Design review of an antibody Fv against a bL9 C-terminal domain protein

The starting design was an antibody Fv that sat with its CDR-H3 along a target strand and against the neighbouring helix. The target was the large ribosomal subunit protein bL9 C-terminal domain-containing protein from Cytophagales bacterium CG12_big_fil_rev_8_21_14_0_65_40_12. All structures and outcomes here were predicted by computation, and none was measured.

Target sequence: MLIHFGIAVLEIKTEAGDSGRIFEAVTTLQISDALKASSDIDVDRKKISFKGEVKNVGEYEAEIDLHKLVKKDVKFIVVAE

Starting design: VH: QVQLVQSGAEVKKPGSSVKVSCKASGGSISSNKLSWVRQAPGQGLEWMGWINPFFDKINYAQKFQGRVIITADESSNTAYMELNSLKSEDTAVYYCAKTNNSVTISPKGLTANYKEIWGQGTMVTVSS VL: DIVLTQTPLSLPVSLGDQASISCRSSQSLVDSNGNTYLHWYLQKPGQSPKLLIYKVSNRASGVPDRFSGSGSGTDFTLKISRVEAEDLGVYFCSQKSYRGQYTFGAGTKLELK

Numbering is sequential along each chain, and binder residues are marked VH or VL. VH Val103 and Ile105 paired their backbones with target Val9, Glu11 and Lys13, while VH Asn101 and Leu110 met the helix. In CDR-H2, VH Phe54 lay against target Phe5 and Lys72, and VH Phe55 against target Ile41, Leu66 and Val74. VH Lys33 and Trp50 joined VL Lys96 and Tyr102 around target Asp40. Each design was made from, and compared with, the best so far, called the working design.

With VH W50Y + K57L + L110K, the modelled interface deteriorated. VH Trp50 had hydrogen-bonded to target Asp40, VH Lys57 had rested on target Ile41, and VH Leu110 had covered target Asp33 and Ala37. The variant could not be placed reliably, and no single mutation can be blamed.

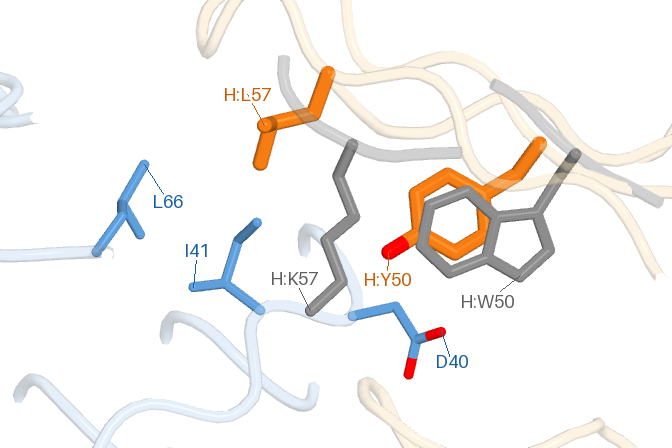
VH W50Y + K57L near target Asp40, Ile41 and Leu66, with old side chains gray, new ones orange and target residues blue. The close-ups each come from a single predicted structure, whose polar contacts are dashed; only those that persist from model to model count as bonds in the text.

VL Y102N, in CDR-L3, left the modelled interface about the same and was not kept. The shorter asparagine gave up the tyrosine's hydrogen bond to target Asp40. VH Lys33 formed a salt bridge with that aspartate, which may have compensated.

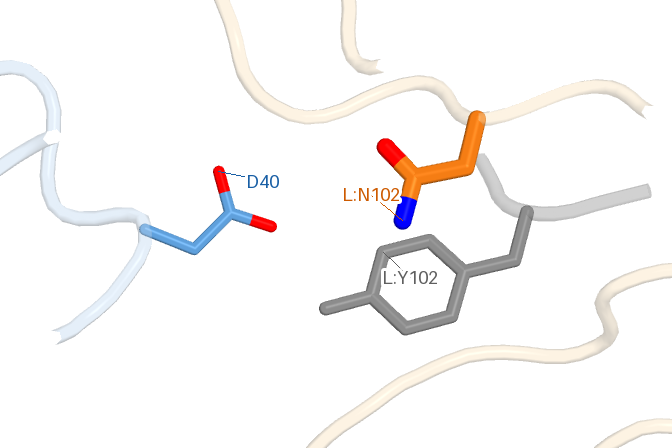
VL Y102N beside target Asp40.

VH N101W, in CDR-H3, made the modelled interface deteriorate sharply. The asparagine had hydrogen-bonded to the backbone of target Ala37 and Ser38 at the end of the helix. Tryptophan gave no dependable pose, perhaps because its indole was too bulky for a site suited to a small amide.

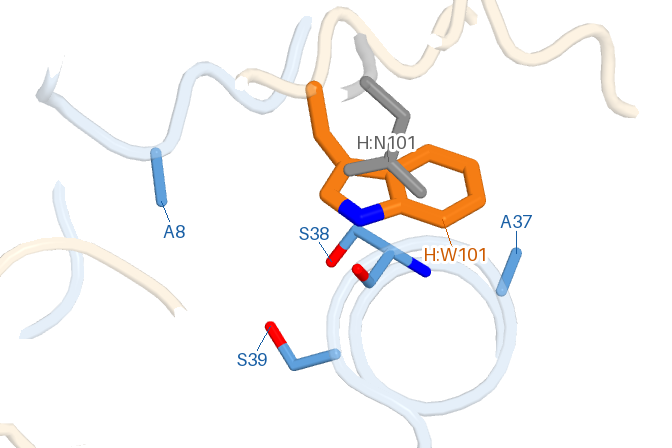
VH N101W with target Ala8, Ala37, Ser38 and Ser39.

Under VH N52L + V103R + P107W, the modelled interface deteriorated severely, and no trustworthy pose emerged. VH Asn52 had only grazed the target, and VH Pro107 had leaned on target Glu81. VH Val103 had nestled among target Leu10, Ala34, Ala37 and Ser38. A long, charged arginine plausibly suits that mostly nonpolar site poorly, though it was not tested alone.

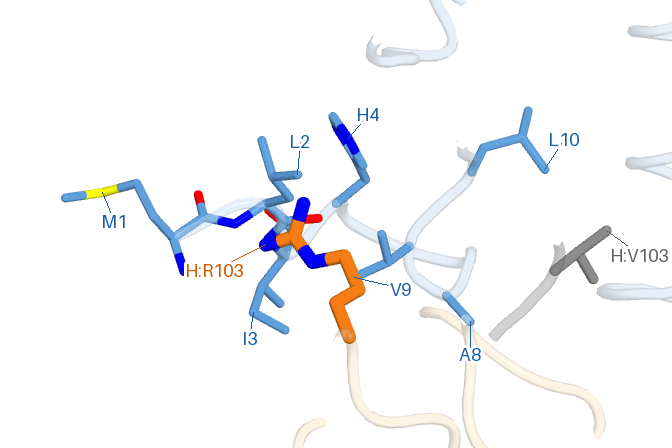
VH V103R, laid onto the earlier design's pose, with target Met1 to His4 and Ala8 to Leu10.

After VH F54W in CDR-H2, the modelled interface was essentially unchanged. Tryptophan preserved the packing against target Phe5, Gly6 and Lys72 and added hydrogen bonds to the backbone of target Phe5 and Asp73. Hydrogen bonds to target Asp40 and Asp33 disappeared elsewhere, possibly cancelling the gain. The phenylalanine stayed.

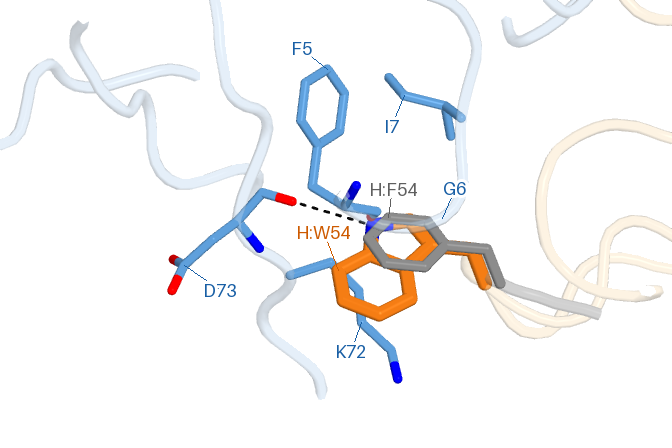
VH F54W among target Phe5, Gly6, Ile7, Lys72 and Asp73.

With VL S97D in CDR-L3, the modelled interface improved, and this became the working design. The serine had brushed target Lys36, and the aspartate made no lasting contact, so its own contacts do not explain the result. Elsewhere, VH Lys33 gained a salt bridge to target Asp40, and VH Asn32 and Asn52 settled against target Ser39 and Ile41 respectively. Losses included the salt bridge from VH Asp56 to target Lys72. The benefit may have been indirect.

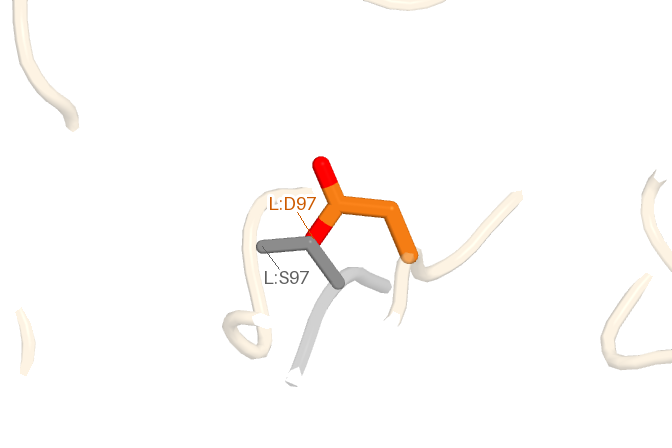
VL S97D, with no target residue close enough to be drawn.

The modelled interface deteriorated with VH K57I in CDR-H2. Isoleucine lay against target Ile41 as lysine had, so the contacts offer no clear cause. The flexible, charged lysine may suit this position better than a branched hydrocarbon does.

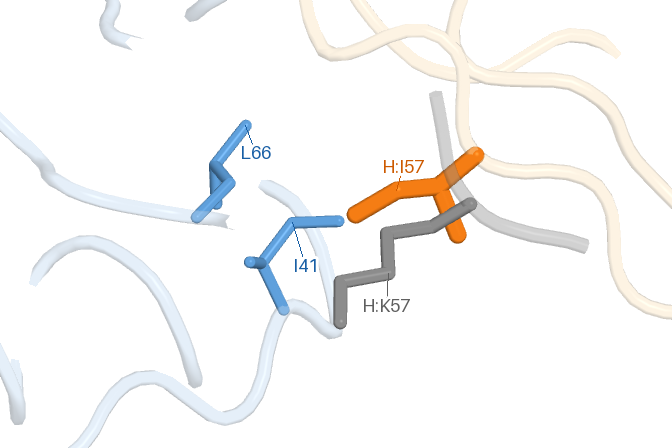
VH K57I near target Ile41 and Leu66.

VH S102T, in CDR-H3, made no appreciable difference to the modelled interface. Serine had packed against target Val9, whereas threonine only skimmed it despite its extra methyl group. Serine was retained.

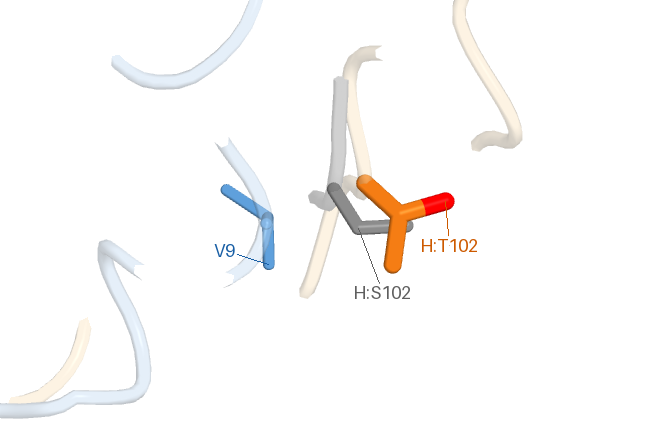
VH S102T next to target Val9.

Further along that loop, with VH S106T, the modelled interface held level. Serine had lightly touched target Lys13 and Glu81, and threonine just reached the lysine. The position seemed to contribute little in this pose, and the mutation was dropped.

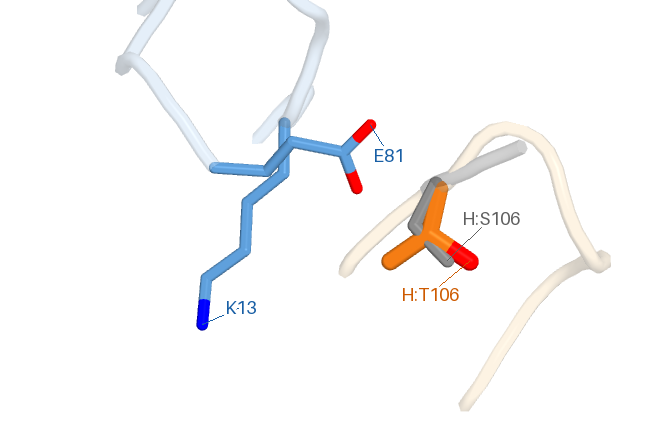
VH S106T with target Lys13 and Glu81.

VH P107R improved the modelled interface and was carried forward. Where proline had rested on target Glu81, arginine formed a salt bridge with target Glu15. This part of CDR-H3 faces acidic target residues, so a long, positively charged side chain probably complements it better.

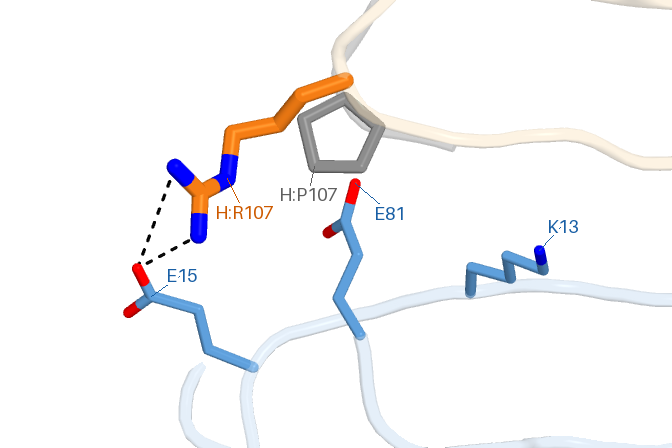
VH P107R near target Lys13, Glu15 and Glu81.

With VH N32H + S102G + T104A, the modelled interface deteriorated greatly. In CDR-H1, histidine still touched target Ser38 but lacked the asparagine's hydrogen bond to its backbone. In CDR-H3, glycine nearly lost touch with target Val9, and alanine could not replace the threonine's hydrogen bond to target Glu11. VH Asn101 also lost its bond to target Ser38. Fewer polar contacts and a floppier loop may both have mattered, but the mutations were not separated.

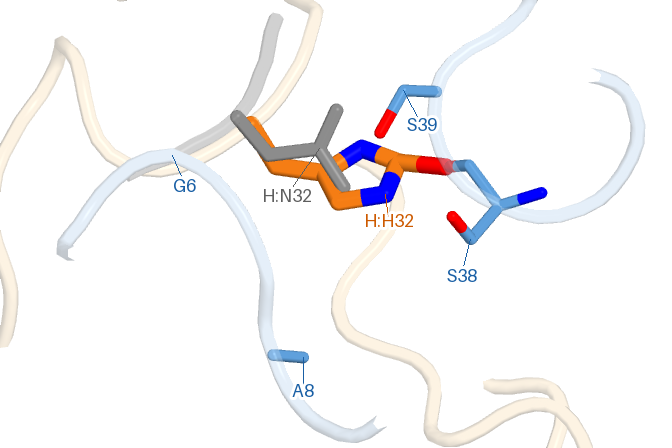
VH N32H with target Gly6, Ala8, Ser38 and Ser39.

The combination VH S28D + VH R107F + VL G100F left the modelled interface much as it was. VH position 28 stayed out of steady contact. VH Phe107 exchanged the salt bridge with target Glu15 for packing against target Glu81, while VL Phe100 newly reached target Lys36, Asp40 and Asp42. The added contacts may have offset the lost charge pair. None of these mutations was kept.

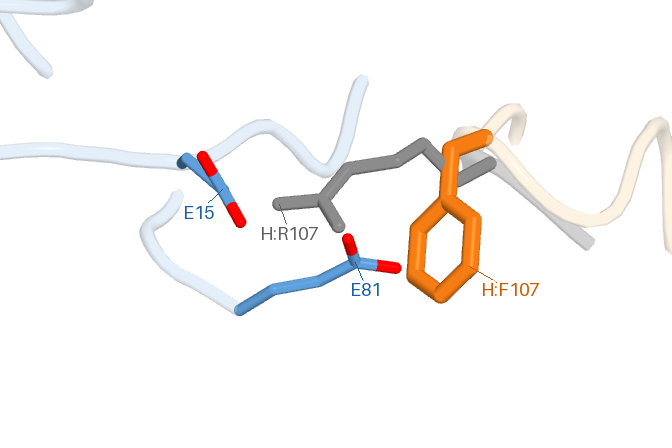
VH R107F beside target Glu15 and Glu81.

VH R107L caused the modelled interface to deteriorate. Leucine lay against target Glu15, and its backbone hydrogen-bonded to target Glu81, but the salt bridge was gone. This single mutation suggests that arginine's charge contributed something that packing could not replace.

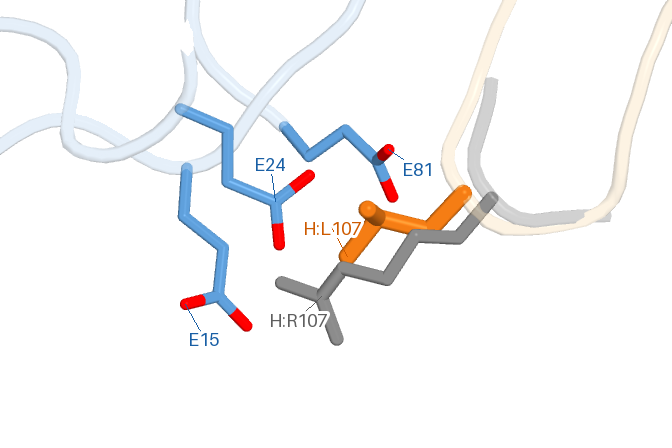
VH R107L among target Glu15, Glu24 and Glu81.

With VH K33L in CDR-H1, the modelled interface deteriorated. Lysine had formed a salt bridge with target Asp40, whereas leucine, in a shifted pose, only grazed target His4. VH Asn32 moved its hydrogen bond from the backbone of target Ser38 to that of target Gly6, and VH Trp50 no longer packed against target Asp40. New packing in CDR-H3 apparently did not cover the losses.

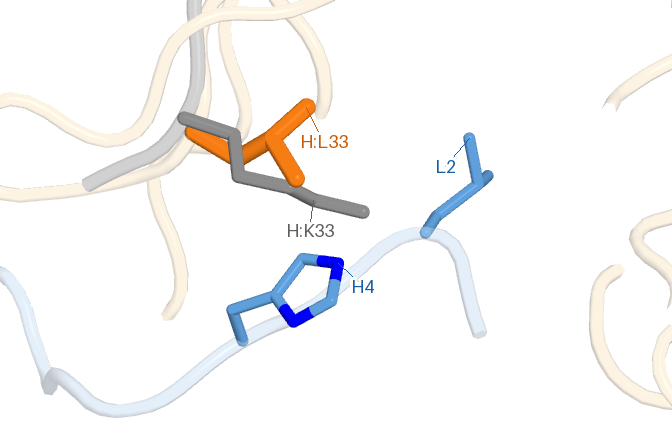
VH K33L near target Leu2 and His4, with the old binder laid onto the new pose.

The modelled interface deteriorated under VH N101Y. Tyrosine stayed against target Ser38 and paired its backbone with target Ala8, but lost the asparagine's hydrogen bond to the backbone of target Ser38. Together with the tryptophan result, this suggests that a small polar side chain fits the helix end better than an aromatic ring.

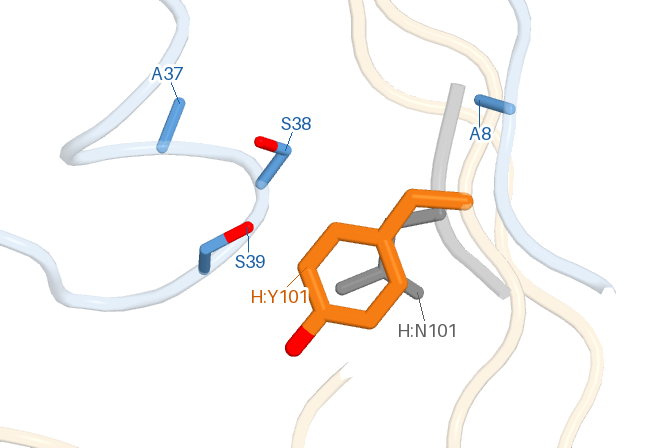
VH N101Y beside target Ala8, Ala37, Ser38 and Ser39.

With VH S31D + R107K + N113L, the modelled interface improved, and all three mutations entered the working design. VH Ser31 had by then only brushed target Gly6, while the aspartate packed against it and made a backbone hydrogen bond with target Ile7. VH Lys107 kept the salt bridge to target Glu15 and also lay against that residue. VH position 113 had no stable contact before or after, and VH Asn101 lost its bond to target Ser38. The credit cannot be assigned to any one mutation.

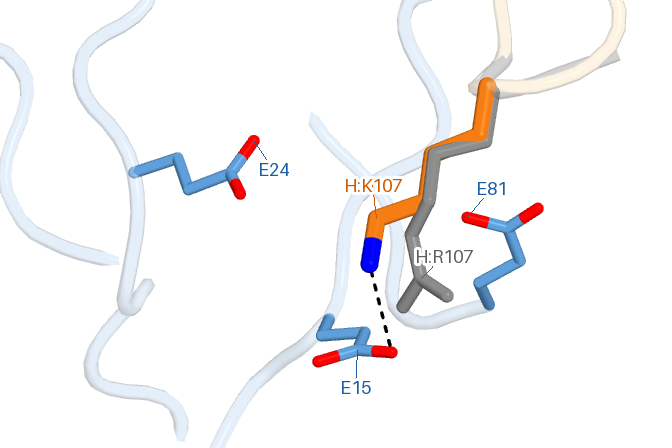
VH R107K with target Glu15, Glu24 and Glu81.

VH K33E improved the modelled interface and was carried forward. Reversing the charge removed the salt bridge to target Asp40, and the pose shifted, leaving the glutamate in faint contact with target His4 and Phe5. VH Asp31 gained packing against target Ala8, VH Asn32 moved from target Ser38 to Gly6, and VH Lys57 left target Ile41. Repulsion from target Asp40 may have favored an arrangement closer to the target's N-terminal loop. Leucine had also broken the bridge and moved the pose, in an earlier background, so those changes alone do not explain the gain.

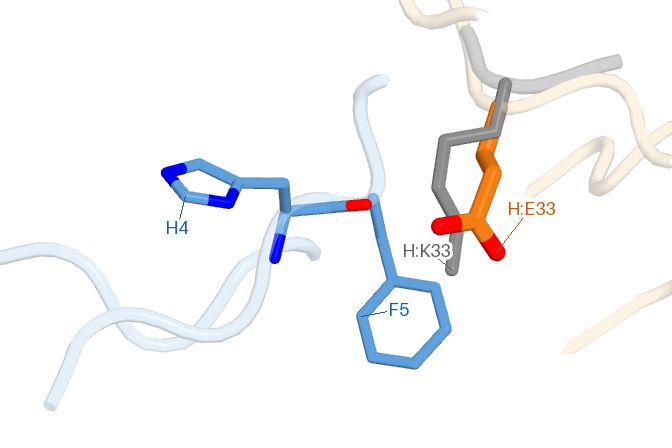
VH K33E near target His4 and Phe5, with the old binder laid onto the new pose.

After VH T104S + VH K107R + VL N33F, the modelled interface deteriorated sharply. VH Ser104 contacted target Glu11, where threonine had lain against target Lys13. VH Arg107 paired with target Glu24 instead of Glu15, and VL Phe33 lost the asparagine's light touch on target Met1 and Asp40. The pose moved, undoing the recent CDR-H1 contacts with target Gly6 and Ala8. That loss may explain the result, but arginine had helped earlier and cannot be singled out.

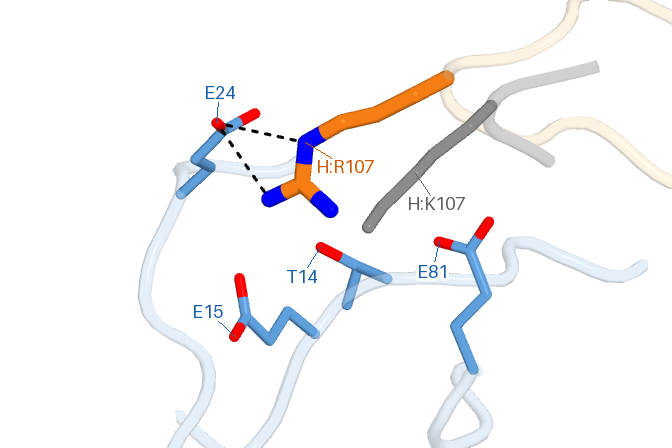
VH K107R with target Thr14, Glu15, Glu24 and Glu81.

The best design overall carried VH S31D + K33E + P107K + N113L and VL S97D. Its modelled interface was greatly improved over the start and was predicted with confidence.

Final design: VH: QVQLVQSGAEVKKPGSSVKVSCKASGGSISDNELSWVRQAPGQGLEWMGWINPFFDKINYAQKFQGRVIITADESSNTAYMELNSLKSEDTAVYYCAKTNNSVTISKKGLTALYKEIWGQGTMVTVSS VL: DIVLTQTPLSLPVSLGDQASISCRSSQSLVDSNGNTYLHWYLQKPGQSPKLLIYKVSNRASGVPDRFSGSGSGTDFTLKISRVEAEDLGVYFCSQKDYRGQYTFGAGTKLELK

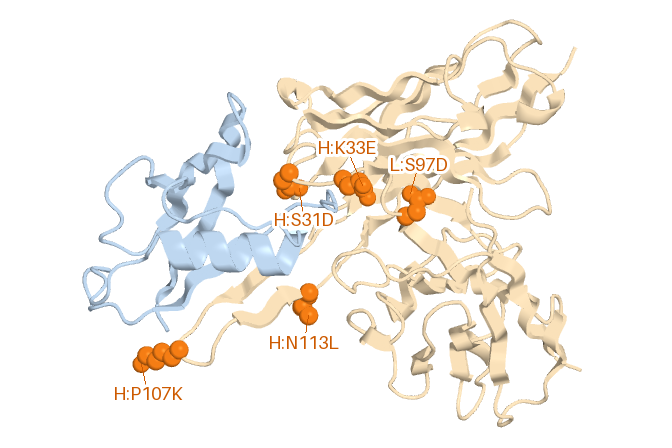
The whole final complex, with the target pale blue, the binder pale orange and side chains that differ from the start as orange spheres.

The predictions favor a binder whose CDR-H3 pairs its backbone along target Ala8 to Lys13. Nonpolar side chains accompany that pairing, with VH Val103 against target Leu10 and Ala34, VH Ile105 against target Ile12 and Gln30, and VH Leu110 on the helix. CDR-H2 supplies aromatic rings at VH 54, where phenylalanine and tryptophan served about equally, and at VH 55. In the final pose, VH Asp31 and Asn32 engage the target's N-terminal loop, while VH Tyr114, VL Tyr37 and VL Lys96 gather around target Phe5.

The predictions also favor a positive charge at VH 107 within reach of target Glu15, a small amide at VH 101 and lysine at VH 57. Acidic residues at VH 33 and VL 97 helped, apparently indirectly. The changes to avoid are aromatic bulk at VH 101, leucine at VH 33 or 107, and isoleucine at VH 57. Mutations at VH 32, 103 and 104 deserve caution, although they were tried only in combinations.